Client: My target is a bacterial DUF6968 domain-containing protein. The site spans a loop, neighboring strands and a helical face, and I have an 81-residue minibinder to start from.

Target: MDDPIATMEMMAVHPDGTRAPLIVEIGKPYSVDTEEWACPVSLKPLYPRLPDQHGVDSMQALCLALSLVFDLLSNFKEKGGALQYEEGEEFSINSYGFGRFKPIIQDDPTDE

Starting binder: GPVKIFPNVYLEIKDLDKDEFGNIFVRIVIRRYKDDEGLEEVLEGKEVNVLINSDGTWFIQGPLSEEEKEAIKKVVLKRLQ

Co-folded model of the target and the binder:
Amino acid sequence: MDDPIATMEMMAVHPDGTRAPLIVEIGKPYSVDTEEWACPVSLKPLYPRLPDQHGVDSMQALCLALSLVFDLLSNFKEKGGALQYEEGEEFSINSYGFGRFKPIIQDDPTDE
Amino acid sequence: GPVKIFPNVYLEIKDLDKDEFGNIFVRIVIRRYKDDEGLEEVLEGKEVNVLINSDGTWFIQGPLSEEEKEAIKKVVLKRLQ
Repeated sequence: MDDPIATMEMMAVHPDGTRAPLIVEIGKPYSVDTEEWACPVSLKPLYPRLPDQHGVDSMQALCLALSLVFDLLSNFKEKGGALQYEEGEEFSINSYGFGRFKPIIQDDPTDE
Repeated sequence: GPVKIFPNVYLEIKDLDKDEFGNIFVRIVIRRYKDDEGLEEVLEGKEVNVLINSDGTWFIQGPLSEEEKEAIKKVVLKRLQ
């Protein structure tokens, strides 16, 4: 990603013990049509490519991109992975405010 | 085109991308309509990301019921045939 607006770096420890850098990048939301925006997102090398996340405005597209990052990192941990600082301490994604930053998906429960 | 998955509820695949490693990423929109034919007012909509890893495991971004996840899997698999 050429000009990310935000980055987050950590070490991913795979269930087999392999440890490698993991880099999150968020790109600038851009308009693709009337009431349709897209936000570039990457989580490499865990996912070689992720599609841009879409919303009705730049805020929604950005929020959905962040939500995808959080959900994919959480899924990595659920499957036996670990996230660390370079020095080996646990990297806490919760300190980034994700618990207080509600994704748009959570504002629309599936049973309502 | 949109597929009816429940009464008043339609699923549309908006994007499908296969990478060189065999991972499949699918972006879908689920819309609930006022009418069962999906011709009138959209009451609510949500974007759902689906990833099928090269090892065959699925990631479906939630929260979703098991019934919704099953419906999504059926539509996505049919599209991939």

Consultant: Every structure and binding effect here is computed, with no experiment behind it. Each round changes the binder and is compared with the baseline, the best design so far.

Client: Pro63Ala would impair recognition of the target. True?

Consultant: Not true; predicted recognition stays steady. Neither side chain keeps in contact with the target from this binder loop. The baseline stands.

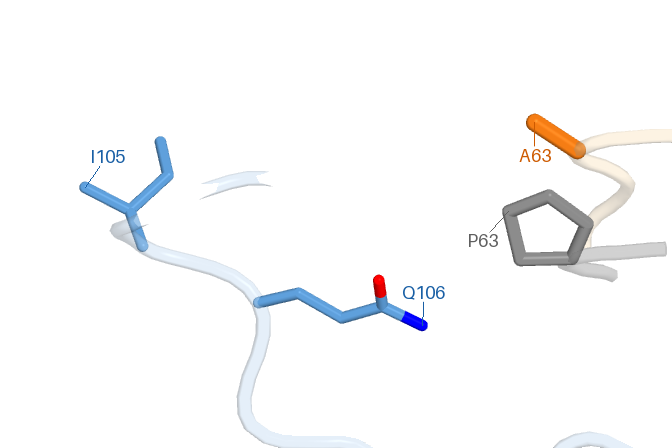
Pro63Ala, with the old side chain gray, the new one orange, and target Ile105 and Gln106 blue. Here and below, any dashes link polar atoms that lie close in one sampled model; some don't hold up in repeat predictions, and the text doesn't count them.

Client: What would you anticipate from Glu44Leu?

Consultant: Essentially no predicted change, so we keep the glutamate, which sits on strand 4 without a lasting target partner. The variant's placement is uncertain, so I can't say what leucine touches.

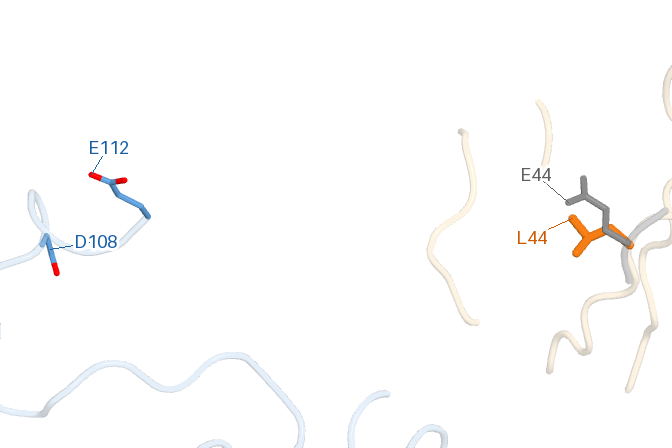
Glu44Leu, with target Asp108 and Glu112.

Client: Does Glu20Gln + Leu51Arg improve binding, or is it a liability?

Consultant: It's a predicted liability. In the baseline, the binder's loop residue Glu20 forms a salt bridge with target Arg49, and its Leu51, on strand 4, rests against target Tyr47. Removing a charge pair or putting charge into a nonpolar contact could each hurt, but the variant has no reliable pose to show which.

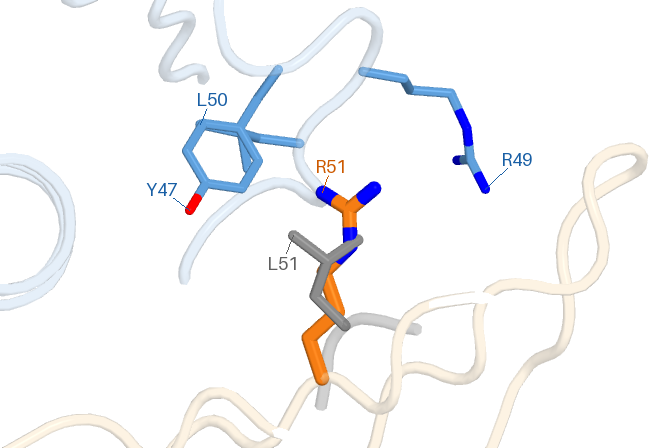
Leu51Arg, with target Tyr47, Arg49 and Leu50.

Client: Would you expect Glu47Ile to loosen the binder's hold?

Consultant: No, the modeled hold tightens greatly, and this becomes the baseline. On strand 4, glutamate only grazes target His54, whereas isoleucine nestles against target Glu36, His54, Gly55 and Val56. A branched hydrocarbon probably suits this patch better than an acid near another acid.

The binder also shifts. Its Arg27 gains a salt bridge to target Glu36, and its Asn49 trades a hydrogen bond with target Gln53 for one with the His54 backbone. Some packing against target Tyr47 and Leu50 is lost.

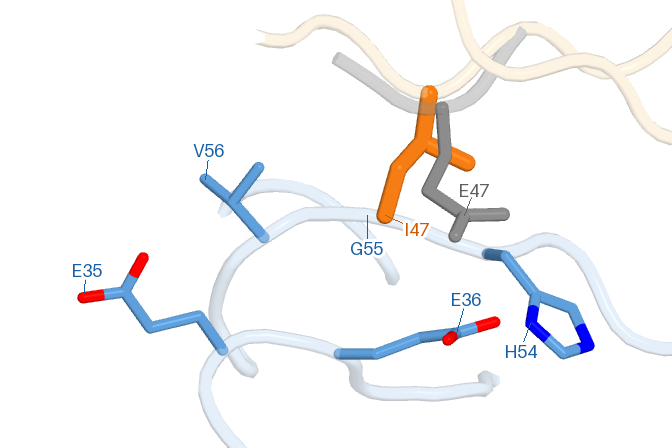
Glu47Ile, with the old binder overlaid on the new pose beside target Glu35, Glu36, His54, Gly55 and Val56.

Client: What does Phe59Asn do to the strength of the complex?

Consultant: It weakens it sharply in the predictions. From strand 5, the ring lies across Asp71, Leu72 and Asn75 of the target helix. Asparagine offers only a hydrogen bond to that aspartate, and the pose moves. One polar link apparently cannot replace broad packing.

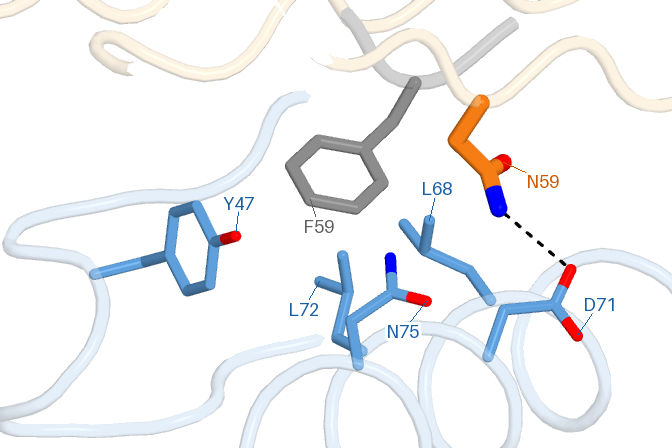
Phe59Asn, with target Asp71, Leu72 and Asn75.

Client: How does Phe25Met alter recognition?

Consultant: Predicted recognition is about unchanged, so the baseline stays. Phenylalanine on strand 3 leans on target Arg49 and Pro51. Methionine keeps only the proline contact, which seems sufficient.

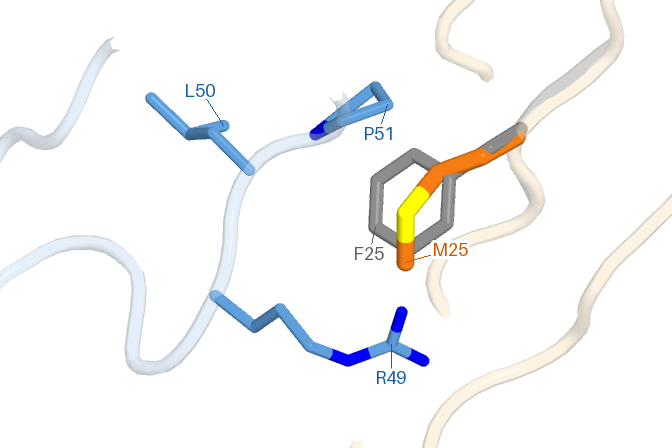
Phe25Met, with target Arg49, Leu50 and Pro51.

Client: Glu67Lys would impair recognition. True?

Consultant: Not true; it holds steady in the model. Neither residue engages the target from the binder's helix, which may be why reversing the charge matters little.

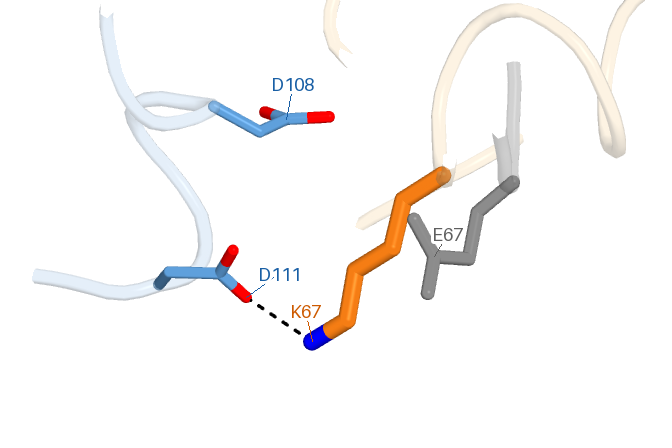
Glu67Lys, with target Asp108 and Asp111.

Client: What outcome would you anticipate for Asp19Tyr + Asn49Phe?

Consultant: A steep decline in predicted binding. Binder Asp19 merely brushes target Arg49, but binder Asn49 sits against target Gln53 and hydrogen-bonds to the His54 backbone. Phenylalanine's side chain cannot make that bond, so I suspect it, though two substitutions and an uncertain pose leave the cause open.

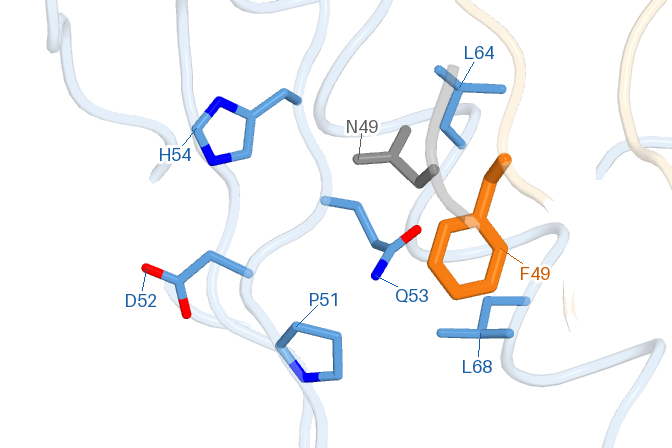
Asn49Phe, with target Gln53, His54, Leu64 and Leu68.

Client: Is Phe21Glu + Leu43Glu an improvement or a liability?

Consultant: A liability, by the predictions. Binder position 21 touches target Pro48 with either side chain, and position 43 has no stable partner before or after. However, binder Glu44 now lies against target Glu35, so repulsion may contribute.

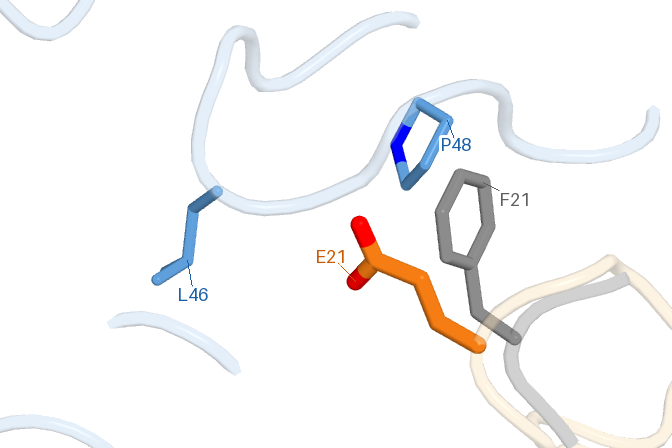
Phe21Glu, with target Leu46 and Pro48.

Client: Would Asp55Tyr + Gln61Glu loosen the hold?

Consultant: No, the expected hold is much the same, and neither is kept. In a binder loop, tyrosine replaces a salt bridge to target Lys79 with packing. On strand 5, binder Gln61 lies against target Leu64, Ser67 and Leu68 and hydrogen-bonds to Ser67 and Asp71. Glutamate keeps the serine bond but brings like charge near the aspartate. New contacts elsewhere, including a hydrogen bond from binder Asn53 to target Asn75, may compensate.

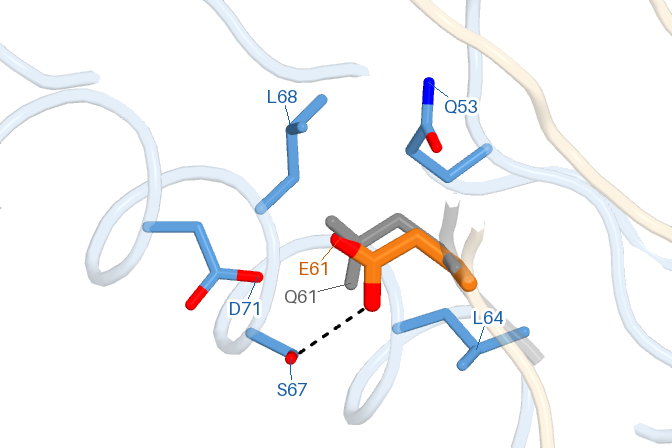
Gln61Glu, with target Leu64, Ser67, Leu68 and Asp71.

Client: What does Asp15Glu + Phe21Glu do to the complex's strength?

Consultant: Nothing notable is predicted. Binder position 15 has no persistent contact either way, and position 21 still meets target Pro48. This hints that Leu43Glu is the costly part of the earlier pair, although it never appears alone.

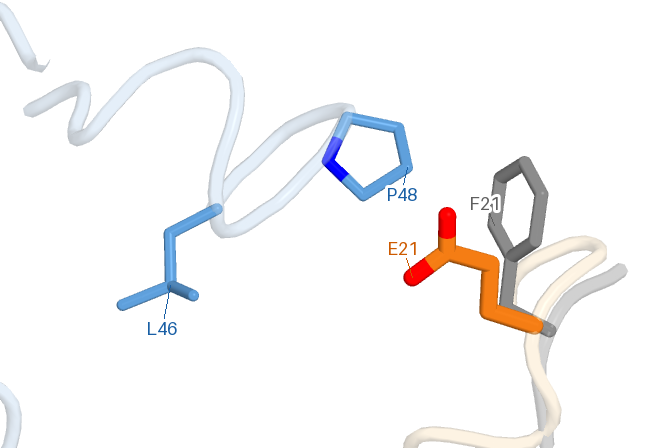
Phe21Glu, shown with target Leu46 and Pro48.

Client: How does Leu51Met alter recognition?

Consultant: Modeled recognition is essentially unchanged, so leucine stays. In this baseline it only skims target Tyr47 and Leu50, while methionine presses against both and target Leu72. More contact need not mean a better design.

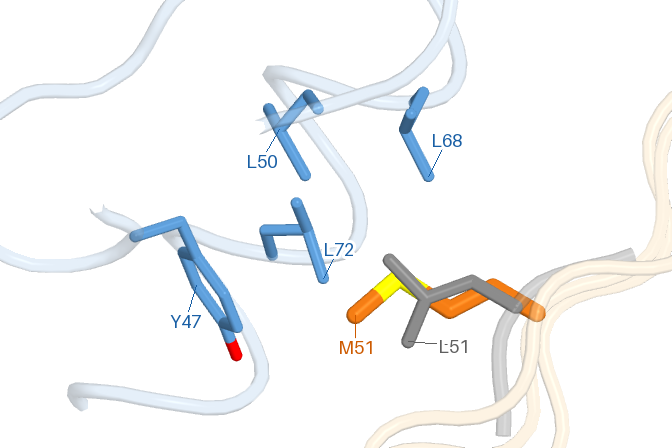
Leu51Met, with target Tyr47, Leu50, Leu68 and Leu72.

Client: Leu51Val would impair recognition. True?

Consultant: True, according to the predictions. Valine settles on target Leu68 and the binder shifts: its Ile47 loses target Val56, and its Gln61 loses the hydrogen bond to target Asp71. The shorter side chain may seat the sheet less well than leucine or methionine.

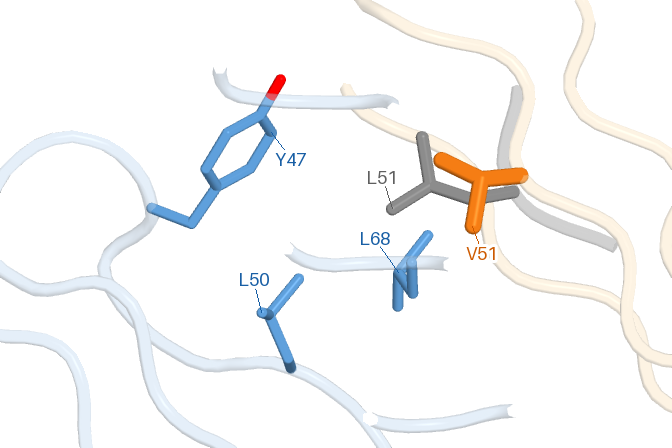
Leu51Val, with target Tyr47, Leu50 and Leu68.

Client: What would you anticipate from Asp17Glu + Gly45Leu?

Consultant: A predicted improvement, and both join the baseline. On strand 2, either acid forms a salt bridge with target Arg49. On strand 4, leucine lightly touches target Val56, where glycine has no steady contact. These small differences don't clearly explain the gain or assign the credit.

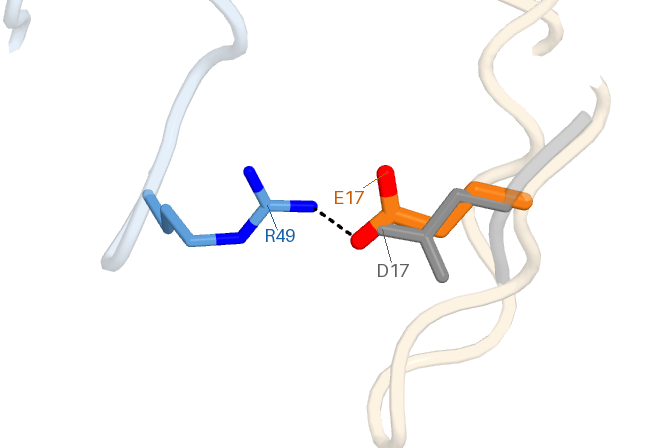
Asp17Glu, with target Arg49.

Client: Does Asn49Ser improve binding, or is it a liability?

Consultant: It's a large predicted liability. Serine hydrogen-bonds to target Gln53 but gives up asparagine's packing there and its bond to the target's His54 backbone. Binder Gln61 also loses touch with target Leu64. Serine is probably too short to do the amide's job.

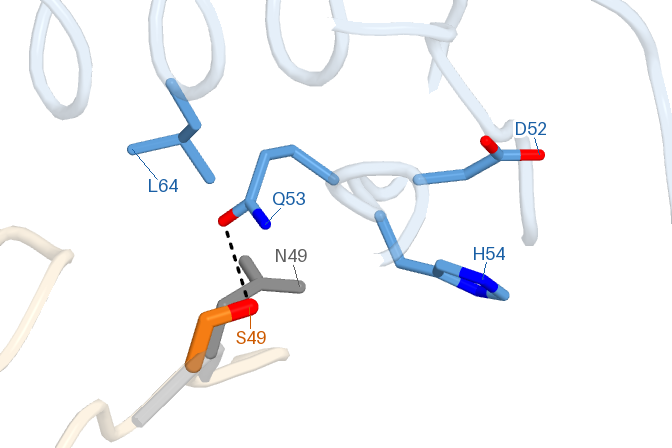
Asn49Ser, with target Asp52, Gln53, His54 and Leu64.

Client: Would you expect Gln61Lys + Pro63Asp to loosen the hold?

Consultant: Yes, the computed hold loosens. Lysine retains target Ser67 and forms a salt bridge with Asp71, but loses glutamine's packing on the target's Leu64 and Leu68. Aspartate drops proline's faint contact with target Gln60. Glutamate at binder position 61 sheds that leucine packing too, without a net cost in its round, so the contacts don't settle the cause.

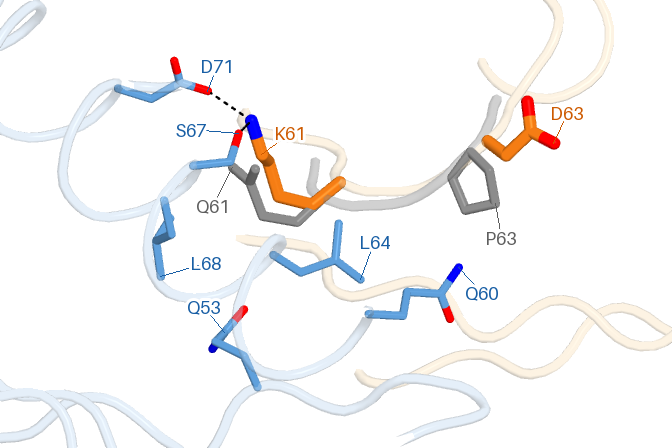
Gln61Lys + Pro63Asp, with target Gln60, Leu64, Ser67, Leu68 and Asp71.

Client: What does Arg27Gln + Thr57Asp do to the complex?

Consultant: It's predicted to strengthen it, and both enter the baseline. On strand 3, glutamine stays against target His54 but forfeits arginine's salt bridge to target Glu36. On strand 5, threonine's hydrogen bond to target Lys79 becomes a salt bridge, and aspartate also hydrogen-bonds to target Asn75. That plausibly outweighs the loss, though neither substitution is seen alone.

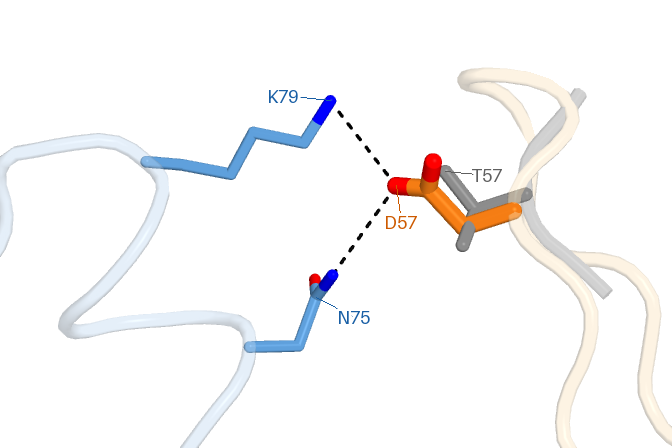
Thr57Asp, with target Asn75 and Lys79.

Client: How does Phe25Leu + Leu51Arg alter recognition?

Consultant: Predicted recognition worsens greatly. In the baseline, binder Phe25 covers target Arg49 and Pro51, and binder Leu51 meets target Leu72. The variant cannot be placed with confidence. Both rounds containing Leu51Arg decline, suggesting that its charge or bulk fits poorly, but each includes a second substitution.

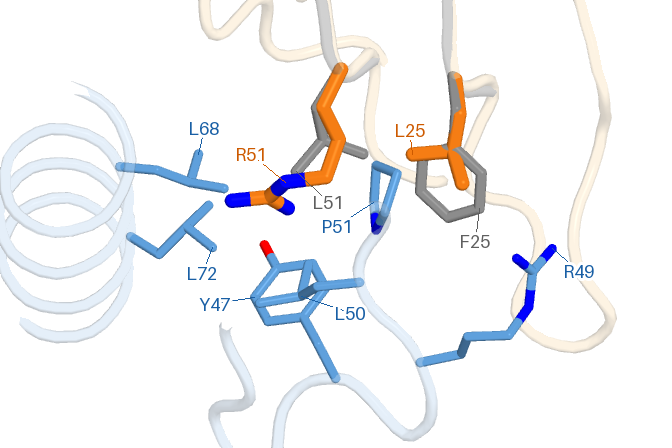
Phe25Leu + Leu51Arg overlaid on the earlier design's pose, with target Tyr47, Arg49, Leu50, Pro51, Leu68 and Leu72.

Client: Which design comes out best overall?

Consultant: The one carrying Asp17Glu + Arg27Gln + Gly45Leu + Glu47Ile + Thr57Asp. It is predicted to bind far better than the start, with a confidently modeled interface.

Its sequence: GPVKIFPNVYLEIKDLEKDEFGNIFVQIVIRRYKDDEGLEEVLELKIVNVLINSDGDWFIQGPLSEEEKEAIKKVVLKRLQ

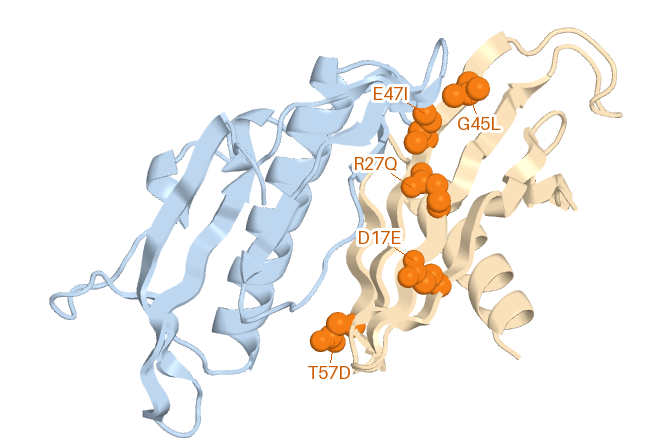
The final complex, with the target pale blue, the binder pale orange and side chains that differ from the start as orange spheres.

Client: So what does this target want from a binder?

Consultant: The predictions most clearly favor three features on the binder's sheet: a nonpolar isoleucine at 47 against target His54 to Val56, asparagine at 49 reaching the target's His54 backbone, and an aromatic ring at 59 on the helix around target Leu72. Binder position 51 does best with leucine or methionine.

Around these, they favor acids at binder positions 17 and 57, facing target Arg49 and Lys79, along with the binder's Leu45 and Gln27, though that evidence comes from pairs. Binder Gln61 supplies both packing and hydrogen bonds, and position 25 accepts phenylalanine or methionine.

In the binder, they argue against glutamate at 47, serine at 49, asparagine at 59 and valine at 51, and less certainly against a bulky ring at 49 or arginine at 51.